Mutating an antibody Fv against the UPF0250 protein MoryE10_24710

The target, from Methylogaea oryzae: MSEAAQPLLTFPCDFPIKAMGRDGEGFEATVLELVRRHAPDLRENAVAIRPSRNGRYLSVTVTVRAVSQEQLDAIYRELSSSEAVLMAL

The starting Fv: VH: EVQLVQSGAEVKKPGSSVKVSCKASGGDFDLYIINWVRQAPGQGLEWMGGILPAFDEPNYAQKFQGRVTITADESTSTAYMELSSLRSEDTAVYFCARSMMPDSFSFDIWGQGTMVTVSS VL: QSVLTQPPSASGTPGLRVTISCSGSSSYLAFQDVNWYQHLPGTAPKLLIHSNDKRHSGVPDRFSGSKSGTSASLAISGLQSEDEADYYCAAFNYASSALVFGGGTKLTVL

In silico complex, binder last:
């Protein structure tokens, strides 16, 4: 019955990368720095920030124009290695 | 001590909807990620989706997109999963499970399960 | 496409060691954490291993996990009859924004 197969991404595409961390000094800047290592040409409106309801956490969404699976893998590797990033989607 | 308690078993007809509740006791519900996992008879575990109540943002498995709705009510510390347009293959035990940041994808506490039977 | 592949069955002898594999594509297993669950029919699943190799609280130290490249492994030493169960690996796949369970391994203790 169940099958875990998922559609492959078609590149290039606009891919929203969502990172969550504590609402504290520099979390947005940290996320941007990590993403820019592999996607340096972000558009002016690429970033959206949303606080949690209780204000303890931030969600930073960075929409990148992804050109390959390898690029996205590299970005998610950066995010997963950062202690400041509690969750990446 | 955190526990997840689910609503009771349901028998449904094809084409109808079911809504299963998952009430958390103990802990801080706003820190939880509540996930829904089902197991049909003779099958493995299948993730359906989850919700991060602090942001009120659900995330759904593609297979269930359009048929599943996951919500949370912080005032009652309860999450809900509603599955519509039921078919016989939706007969399964439905579990809720908790994770917490930063270990956001490990489910350390599970509800007892809710049997949903879809038959005509 | 992201699939976590486990052998459908495994067997082991009481007192000895058995391993259960879990493999997937490099796009997520190389850097995503793998979790392991034990599932006894009629009960809720139980978390055994999180973060690739960390035992969950209360899990006996004869259970261990490891990950190398695109492969993860659950090992059970000192195998006991109550270890007869279904075992699942799971990991998040960012490309589909979905958590994925492996197909499960039915362990028999002979």
């Amino acid at each position: 019955m169940s099958e875990a197969a998922q559609p492959l991404l078609t590149f290039p595409c606009d891919f929203p990368i969502k990172a969550m961390g504590r609402d504290g000094e520099g979390f947005e800047a940290t996320v941007l720095e990590l993403v820019r290592r592999h996607a340096p040409d972000l558009r002016e409106n690429a970033v959206a920030i949303r606080p949690s309801r209780n204000g303890r956490y931030l969600s930073v969404t960075v929409t990148v124009r992804a050109v390959s699976q390898e690029q996205l893998d590299a970005i998610y590797r950066e995010l997963s290695s950062s202690e400041a990033v509690l969750m990446a989607l | 001590e955190v526990q997840l308690v689910q609503s009771g078993a349901e028998v449904k007809k094809p084409g109808s909807s079911v809504k299963v509740s998952c009430k958390a006791s103990g802990g801080d519900f706003d820190l939880y990620i509540i996930n829904w996992v089902r197991q049909a008879p003779g099958q493995g575990l299948e993730w359906m989706g989850g919700i991060l109540p602090a942001f009120d943002e659900p995330n759904y498995a593609q297979k269930f997109q359009g048929r599943v709705t996951i919500t949370a009510d912080e005032s009652t510390s309860t999450a809900y999963m509603e599955l519509s347009s039921l078919r016989s293959e939706d007969t399964a035990v439905y579990f809720c499970a908790r994770s917490m940041m930063p270990d956001s994808f490990s489910f350390d506490i599970w509800g007892q399960g809710t049997m949903v039977t879809v038959s005509s | 496409q992201s699939v976590l592949t486990q052998p459908p069955s495994a067997s082991g002898t009481p007192g000895l060691r058995v391993t259960i594999s879990c493999s997937g594509s490099s796009s997520y297993l190389a850097f995503q954490d793998v979790n392991w669950y034990q599932h006894l029919p009629g009960t809720a699943p139980k978390l055994l291993i999180h973060s690739n190799d960390k035992r969950h609280s209360g899990v006996p130290d004869r259970f261990s996990g490891s990950k190398s490249g695109t492969s993860a492994s659950l090992a059970i030493s000192g195998l006991q009859s109550e270890d007869e169960a279904d075992y699942y690996c799971a990991a998040f796949n960012y490309a589909s924004s979905a958590l994925v369970f492996g197909g499960g391994t039915k362990l028999t203790v002979l």

Binder residues carry H: or L: for the heavy or light chain, target residues have no prefix, and numbering is sequential along each chain. All structures and binding changes here were computed, not measured.

At the start, CDR-H2 lay across the target's strands at M20 and R50 to S59, with acidic residues facing K18, R50 and R53. CDR-H3 covered the hydrophobic strand residues L86, M87 and L89, while the light chain met the helix running from Q69 to R77.

1. The first mutant combined H:F105→L and L:Y94→F. H:F105 had rested on M87 and L89, while L:Y94 lay against F15, L72, D73 and Y76 and hydrogen-bonded to Q69 and D73. With these mutations, predicted affinity fell. The pose shifted, the leucine only grazed L89, and the phenylalanine kept just F15 and Y76. Losing either the tyrosine hydroxyl or the heavy-chain ring could explain the drop.

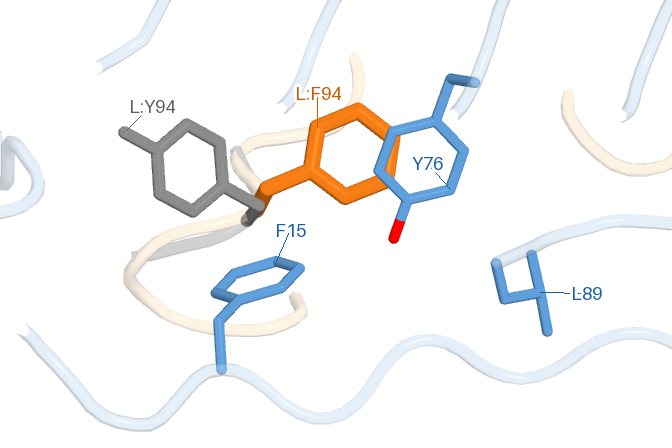
L:Y94→F near target F15, Y76 and L89, with the old binder laid onto the new pose, the old side chain gray, the new one orange and target residues blue. Only one of the repeated predictions is pictured each time, with dashes for its possible hydrogen bonds; the discussion ignores those that don't recur across predictions.

2. H:F55→G removed a CDR-H2 ring that had touched M20, R50, P51, S52, Y57, L58 and S59. Incorporating it reduced the computed affinity. Glycine merely brushed R53, and the backbone hydrogen bonds from H:F55 to R50 and H:A54 to R53 disappeared. The side chain probably both covered this surface and held the loop against it.

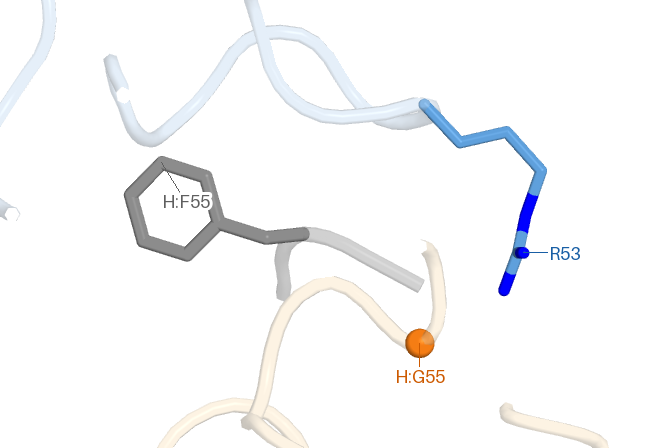
H:F55→G near target R53, with the old binder laid onto the new pose.

3. H:M101→V and H:P102→I altered CDR-H3, where the methionine had reached Y57, L86 and M87 and the proline sat against L86. For this mutant, the predicted strength of binding shrank sharply. Valine retained only L86, which isoleucine hardly reached. Short, branched valine probably lacked methionine's reach, and replacing proline may also have disturbed the loop.

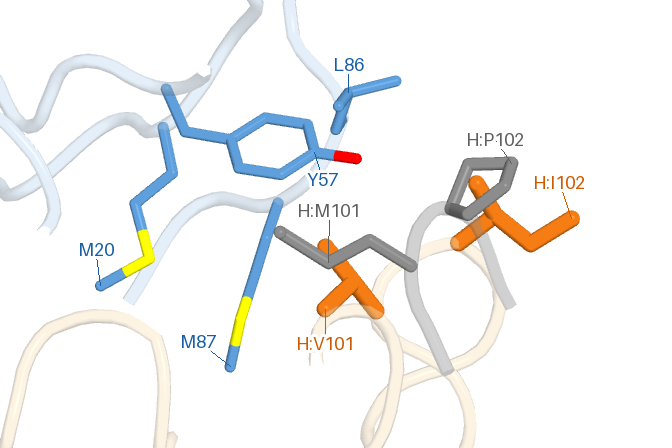
H:M101→V and H:P102→I with target M20, Y57, L86 and M87.

4. H:L31→P changed a residue lying against Y57, and H:E57→N one that formed salt bridges with K18 and R50. The modeled complex suggested that the pair loosened binding relative to the running best. The pose moved and proline still met Y57, but asparagine made only faint contact with K18. A neutral amide likely suited this basic patch poorly, although the proline may have contributed.

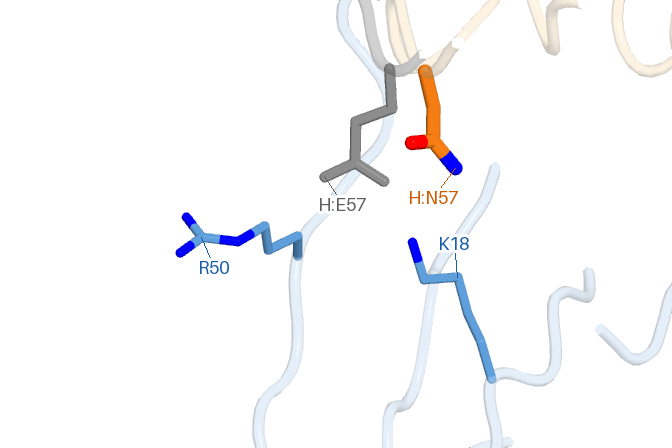
H:E57→N with target K18 and R50.

5. H:F55→Q and H:E57→D replaced the ring spanning M20 to S59 and the glutamate paired with K18 and R50. Predicted binding by this mutant trailed that of the running best. In a shifted pose, aspartate kept both salt bridges. Glutamine hydrogen-bonded to R50 and touched S52 but gave up the ring's other packing, including M20, so the loss of nonpolar cover was the likelier cause.

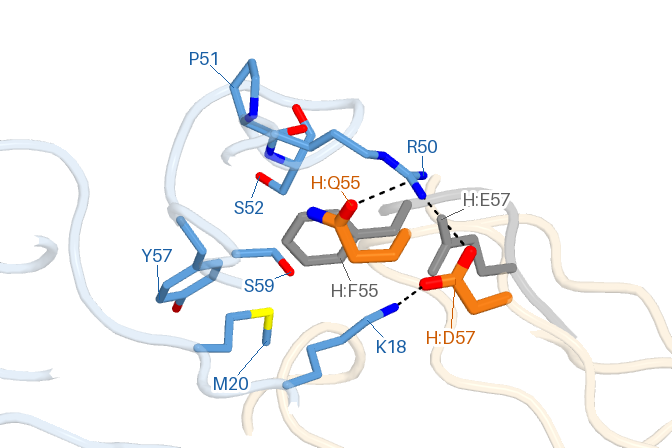
H:F55→Q and H:E57→D with target K18, M20, R50, P51, S52, Y57 and S59.

6. In CDR-L3, L:F92→L replaced a ring resting on L89, and L:S96→T a serine that skimmed Q6. Under these mutations, the modeled interaction was disfavoured. Threonine picked up P7, but leucine found no lasting contact, and H:F105 came away from M87. Position 92 may need an aromatic ring to reach L89.

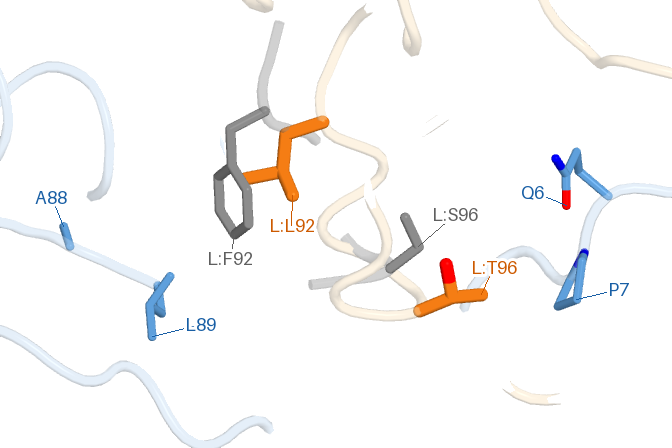
L:S96→T and L:F92→L with target Q6, P7, A88 and L89.

7. L:F31→I changed a CDR-L1 residue that lay along the helix at D73 and R77. With this mutation, predicted affinity rose, and the mutant became the running best. Isoleucine kept those neighbours and also touched Y76. The compact, branched side chain may have fitted the helix surface better than a flat ring.

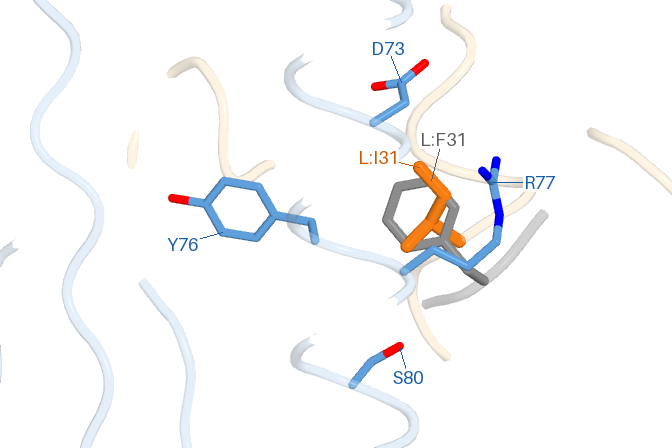
L:F31→I with target D73, Y76, R77 and S80.

8. H:E57→D shortened the acid paired with K18 and R50, and L:A95→L enlarged a residue touching L9. Incorporating both boosted the computed affinity, and both were carried forward. Aspartate held only K18, while leucine met Q69, and L:Y94 lost its contacts with F15, Q69 and L72. Leucine may have filled space beside the helix, but neither mutation was tested alone.

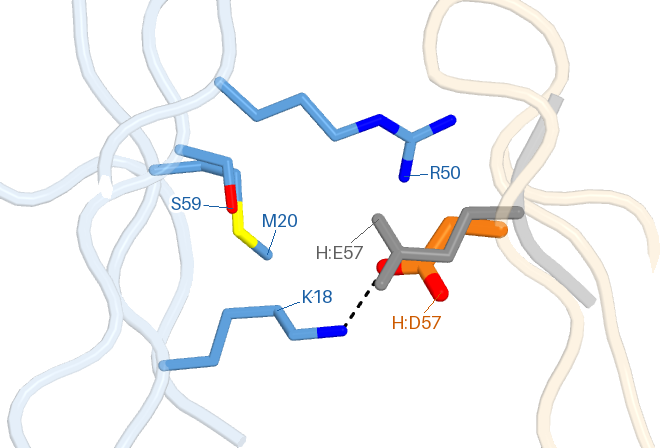
H:E57→D with target K18, M20, R50 and S59.

9. L:A30→E and L:S97→K replaced an alanine with no stable target contact and a serine that just reached L89. For this mutant, the predicted strength of binding grew, making it the running best. Lysine lay against F15 and L89 and hydrogen-bonded to Y76 and the backbones of P16 and L89, whereas glutamate only brushed R77. Elsewhere, L:S26 gained a hydrogen bond to Q69 and H:S104 lost one to L86. Lysine's long nonpolar stem and hydrogen-bonding tip offered the likelier explanation, though its effect was not isolated.

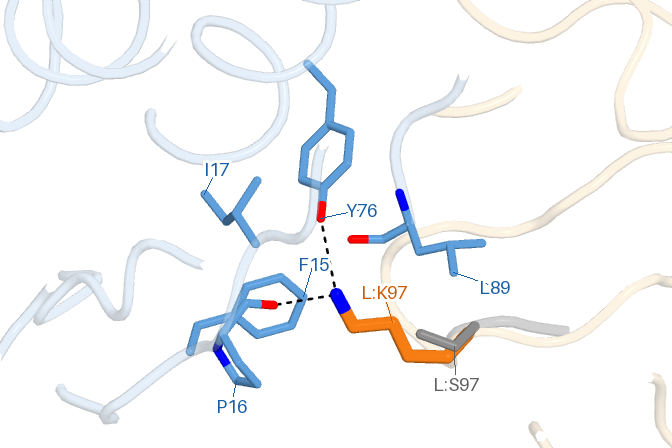
L:S97→K with target F15, P16, I17, Y76 and L89.

10. H:A54→Q and H:F55→L changed the alanine whose backbone bonded to R53 and the broadly contacting ring beside it. The modeled complex suggested that they left binding about the same, so the running best stood. Leucine retained M20, S52, S59 and the backbone bond to R50, and glutamine added hydrogen bonds to N54. Leucine may have supplied enough nonpolar bulk, or the new bonds may have offset its smaller footprint.

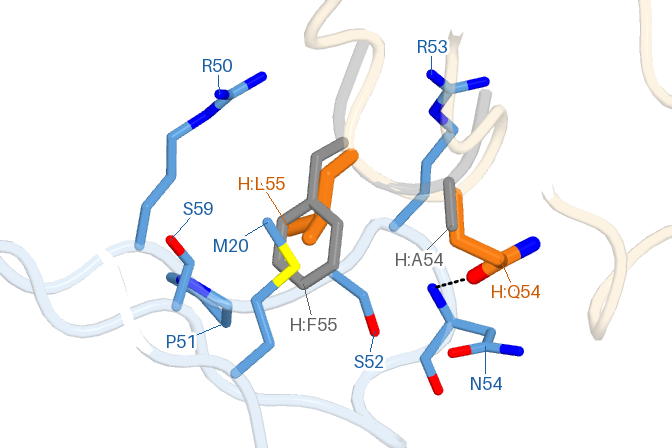
H:F55→L and H:A54→Q with target M20, R50, P51, S52, R53, N54 and S59.

11. L:N93→D put a charge on a CDR-L3 residue that had only grazed Q6. Predicted binding by this mutant resembled that of the running best, and it was not kept. Aspartate had no consistent target partner, which probably left the charge with little to contribute.

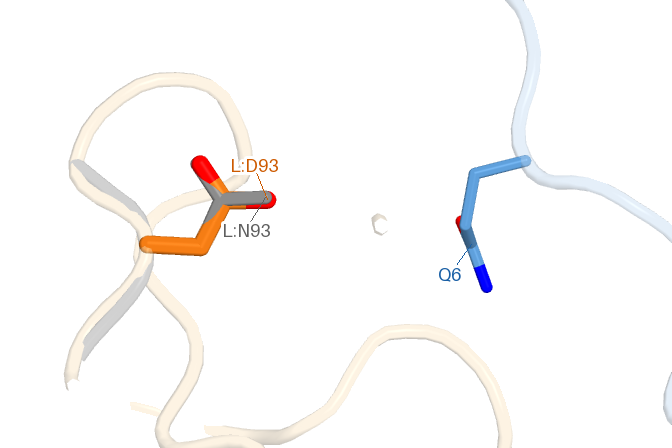
L:N93→D with target Q6.

12. H:L52→V shortened a side chain resting on M20 and M87, and H:A54→I enlarged the residue backbone-bonded to R53. Under these mutations, the modeled interaction was essentially unaffected, and neither was retained. Valine kept both methionines, and isoleucine added S52 and Y57 while preserving the backbone bond. H:M101 lost Y57 and H:D28 lost its salt bridge to R56, so gains and losses may have cancelled.

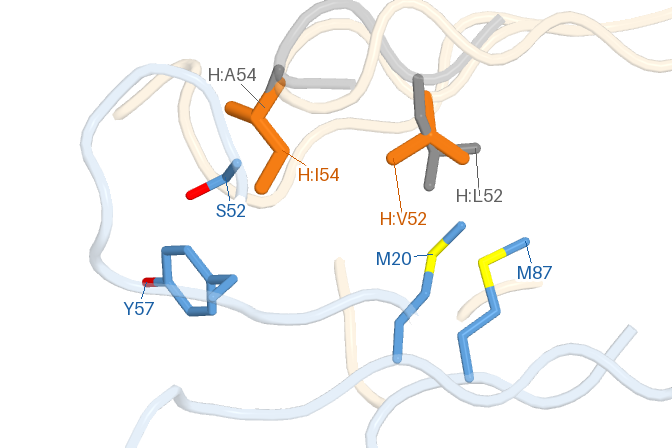
H:A54→I and H:L52→V with target M20, S52, Y57 and M87.

13. H:D28→R reversed the charge of a CDR-H1 residue salt-bridged to R56. With this mutation, predicted affinity stayed about where it was, as did the running best. Arginine placed a like charge near R56, and the salt bridge from H:D30 vanished too. These pairings on a target loop were perhaps too exposed to water to matter much.

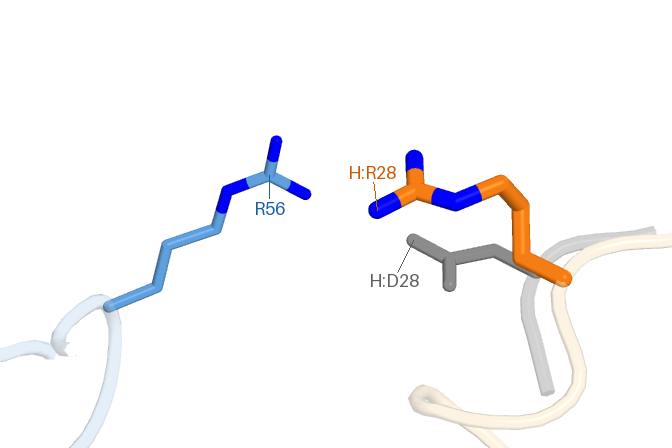
H:D28→R with target R56.

14. H:D30→T removed an acid that hydrogen-bonded to N54 and paired with R56, and H:D56→Q one that skimmed R50. Incorporating them did not appreciably alter the computed affinity, and they were set aside. Threonine scarcely met N54, while glutamine settled against R53. This again suggested that pairing with R56 was dispensable.

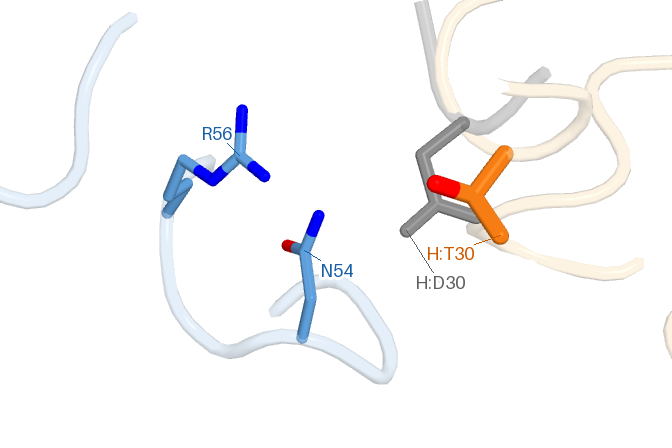
H:D30→T with target N54 and R56.

15. H:A54→I returned at the backbone contact with R53, now with L:F92→Y at the ring touching L89. For this mutant, the predicted strength of binding persisted, and the running best was unchanged. Isoleucine again reached S52 and Y57, and tyrosine kept L89. Position 54 seemed to work through its backbone, and position 92 to accept either ring.

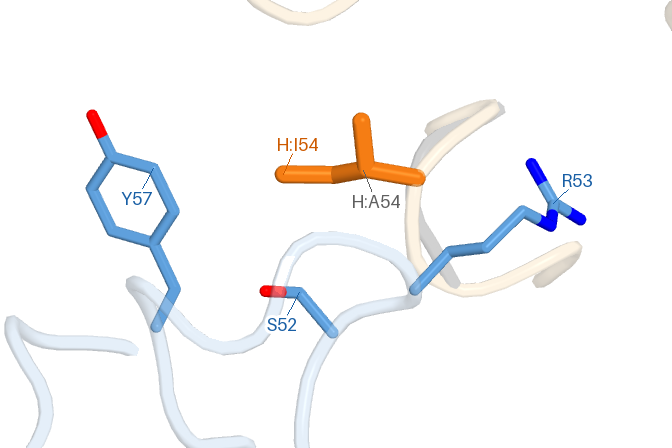
H:A54→I with target S52, R53 and Y57.

16. H:L52→Y enlarged the residue on M20 and M87, and L:Y94→L replaced the tyrosine that hydrogen-bonded to D73 and lay against it and Y76. The modeled complex suggested that the pair greatly loosened binding. The new tyrosine kept both methionines, but leucine touched Y76 and L89 and abandoned D73. H:F105 also lost L89, and L:L95 lost L72. As in the first mutant, losing the bond to D73 was a plausible cause, though crowding at position 52 could not be excluded.

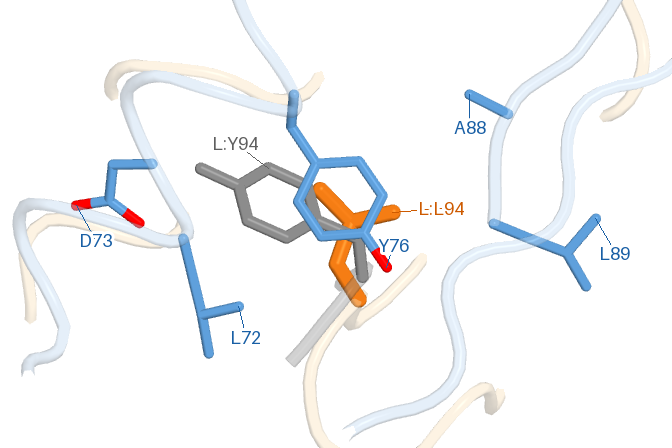
L:Y94→L with target L72, D73, Y76, A88 and L89.

The best design overall was the ninth mutant, carrying H:E57→D, L:A30→E, L:F31→I, L:A95→L and L:S97→K. It was predicted to bind far better than the start, with a confidently modeled interface.

Its sequence: VH: EVQLVQSGAEVKKPGSSVKVSCKASGGDFDLYIINWVRQAPGQGLEWMGGILPAFDDPNYAQKFQGRVTITADESTSTAYMELSSLRSEDTAVYFCARSMMPDSFSFDIWGQGTMVTVSS VL: QSVLTQPPSASGTPGLRVTISCSGSSSYLEIQDVNWYQHLPGTAPKLLIHSNDKRHSGVPDRFSGSKSGTSASLAISGLQSEDEADYYCAAFNYLSKALVFGGGTKLTVL

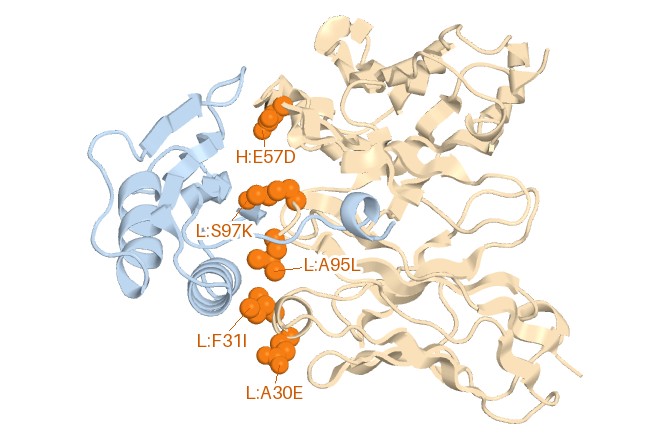
The final complex, with the target pale blue, the binder pale orange and side chains that differ from the start as orange spheres.

For this target, the predictions favoured nonpolar cover over the strands. That meant phenylalanine or perhaps leucine at H:55 against M20 and S59, methionine and proline at H:101 and H:102 around L86, and aromatic rings at H:105 and L:92 against L89. An acid at H:57 suited K18.

Along the helix, they favoured isoleucine at L:31 against D73 and R77, tyrosine at L:94 bonding to D73, and leucine at L:95 among L9, Q69 and L72. Lysine at L:97 joined F15, P16, Y76 and L89. Of the retained mutations, only L:F31→I was tested alone.

The predictions argued against glycine at H:55 and, on evidence from paired mutations, against glutamine there, branched replacements at H:101 and H:102, a neutral H:57, leucine for the rings at H:105 and L:92, and loss of the L:Y94 hydroxyl. Larger side chains at H:54 and charge changes near R56 or Q6 made little predicted difference.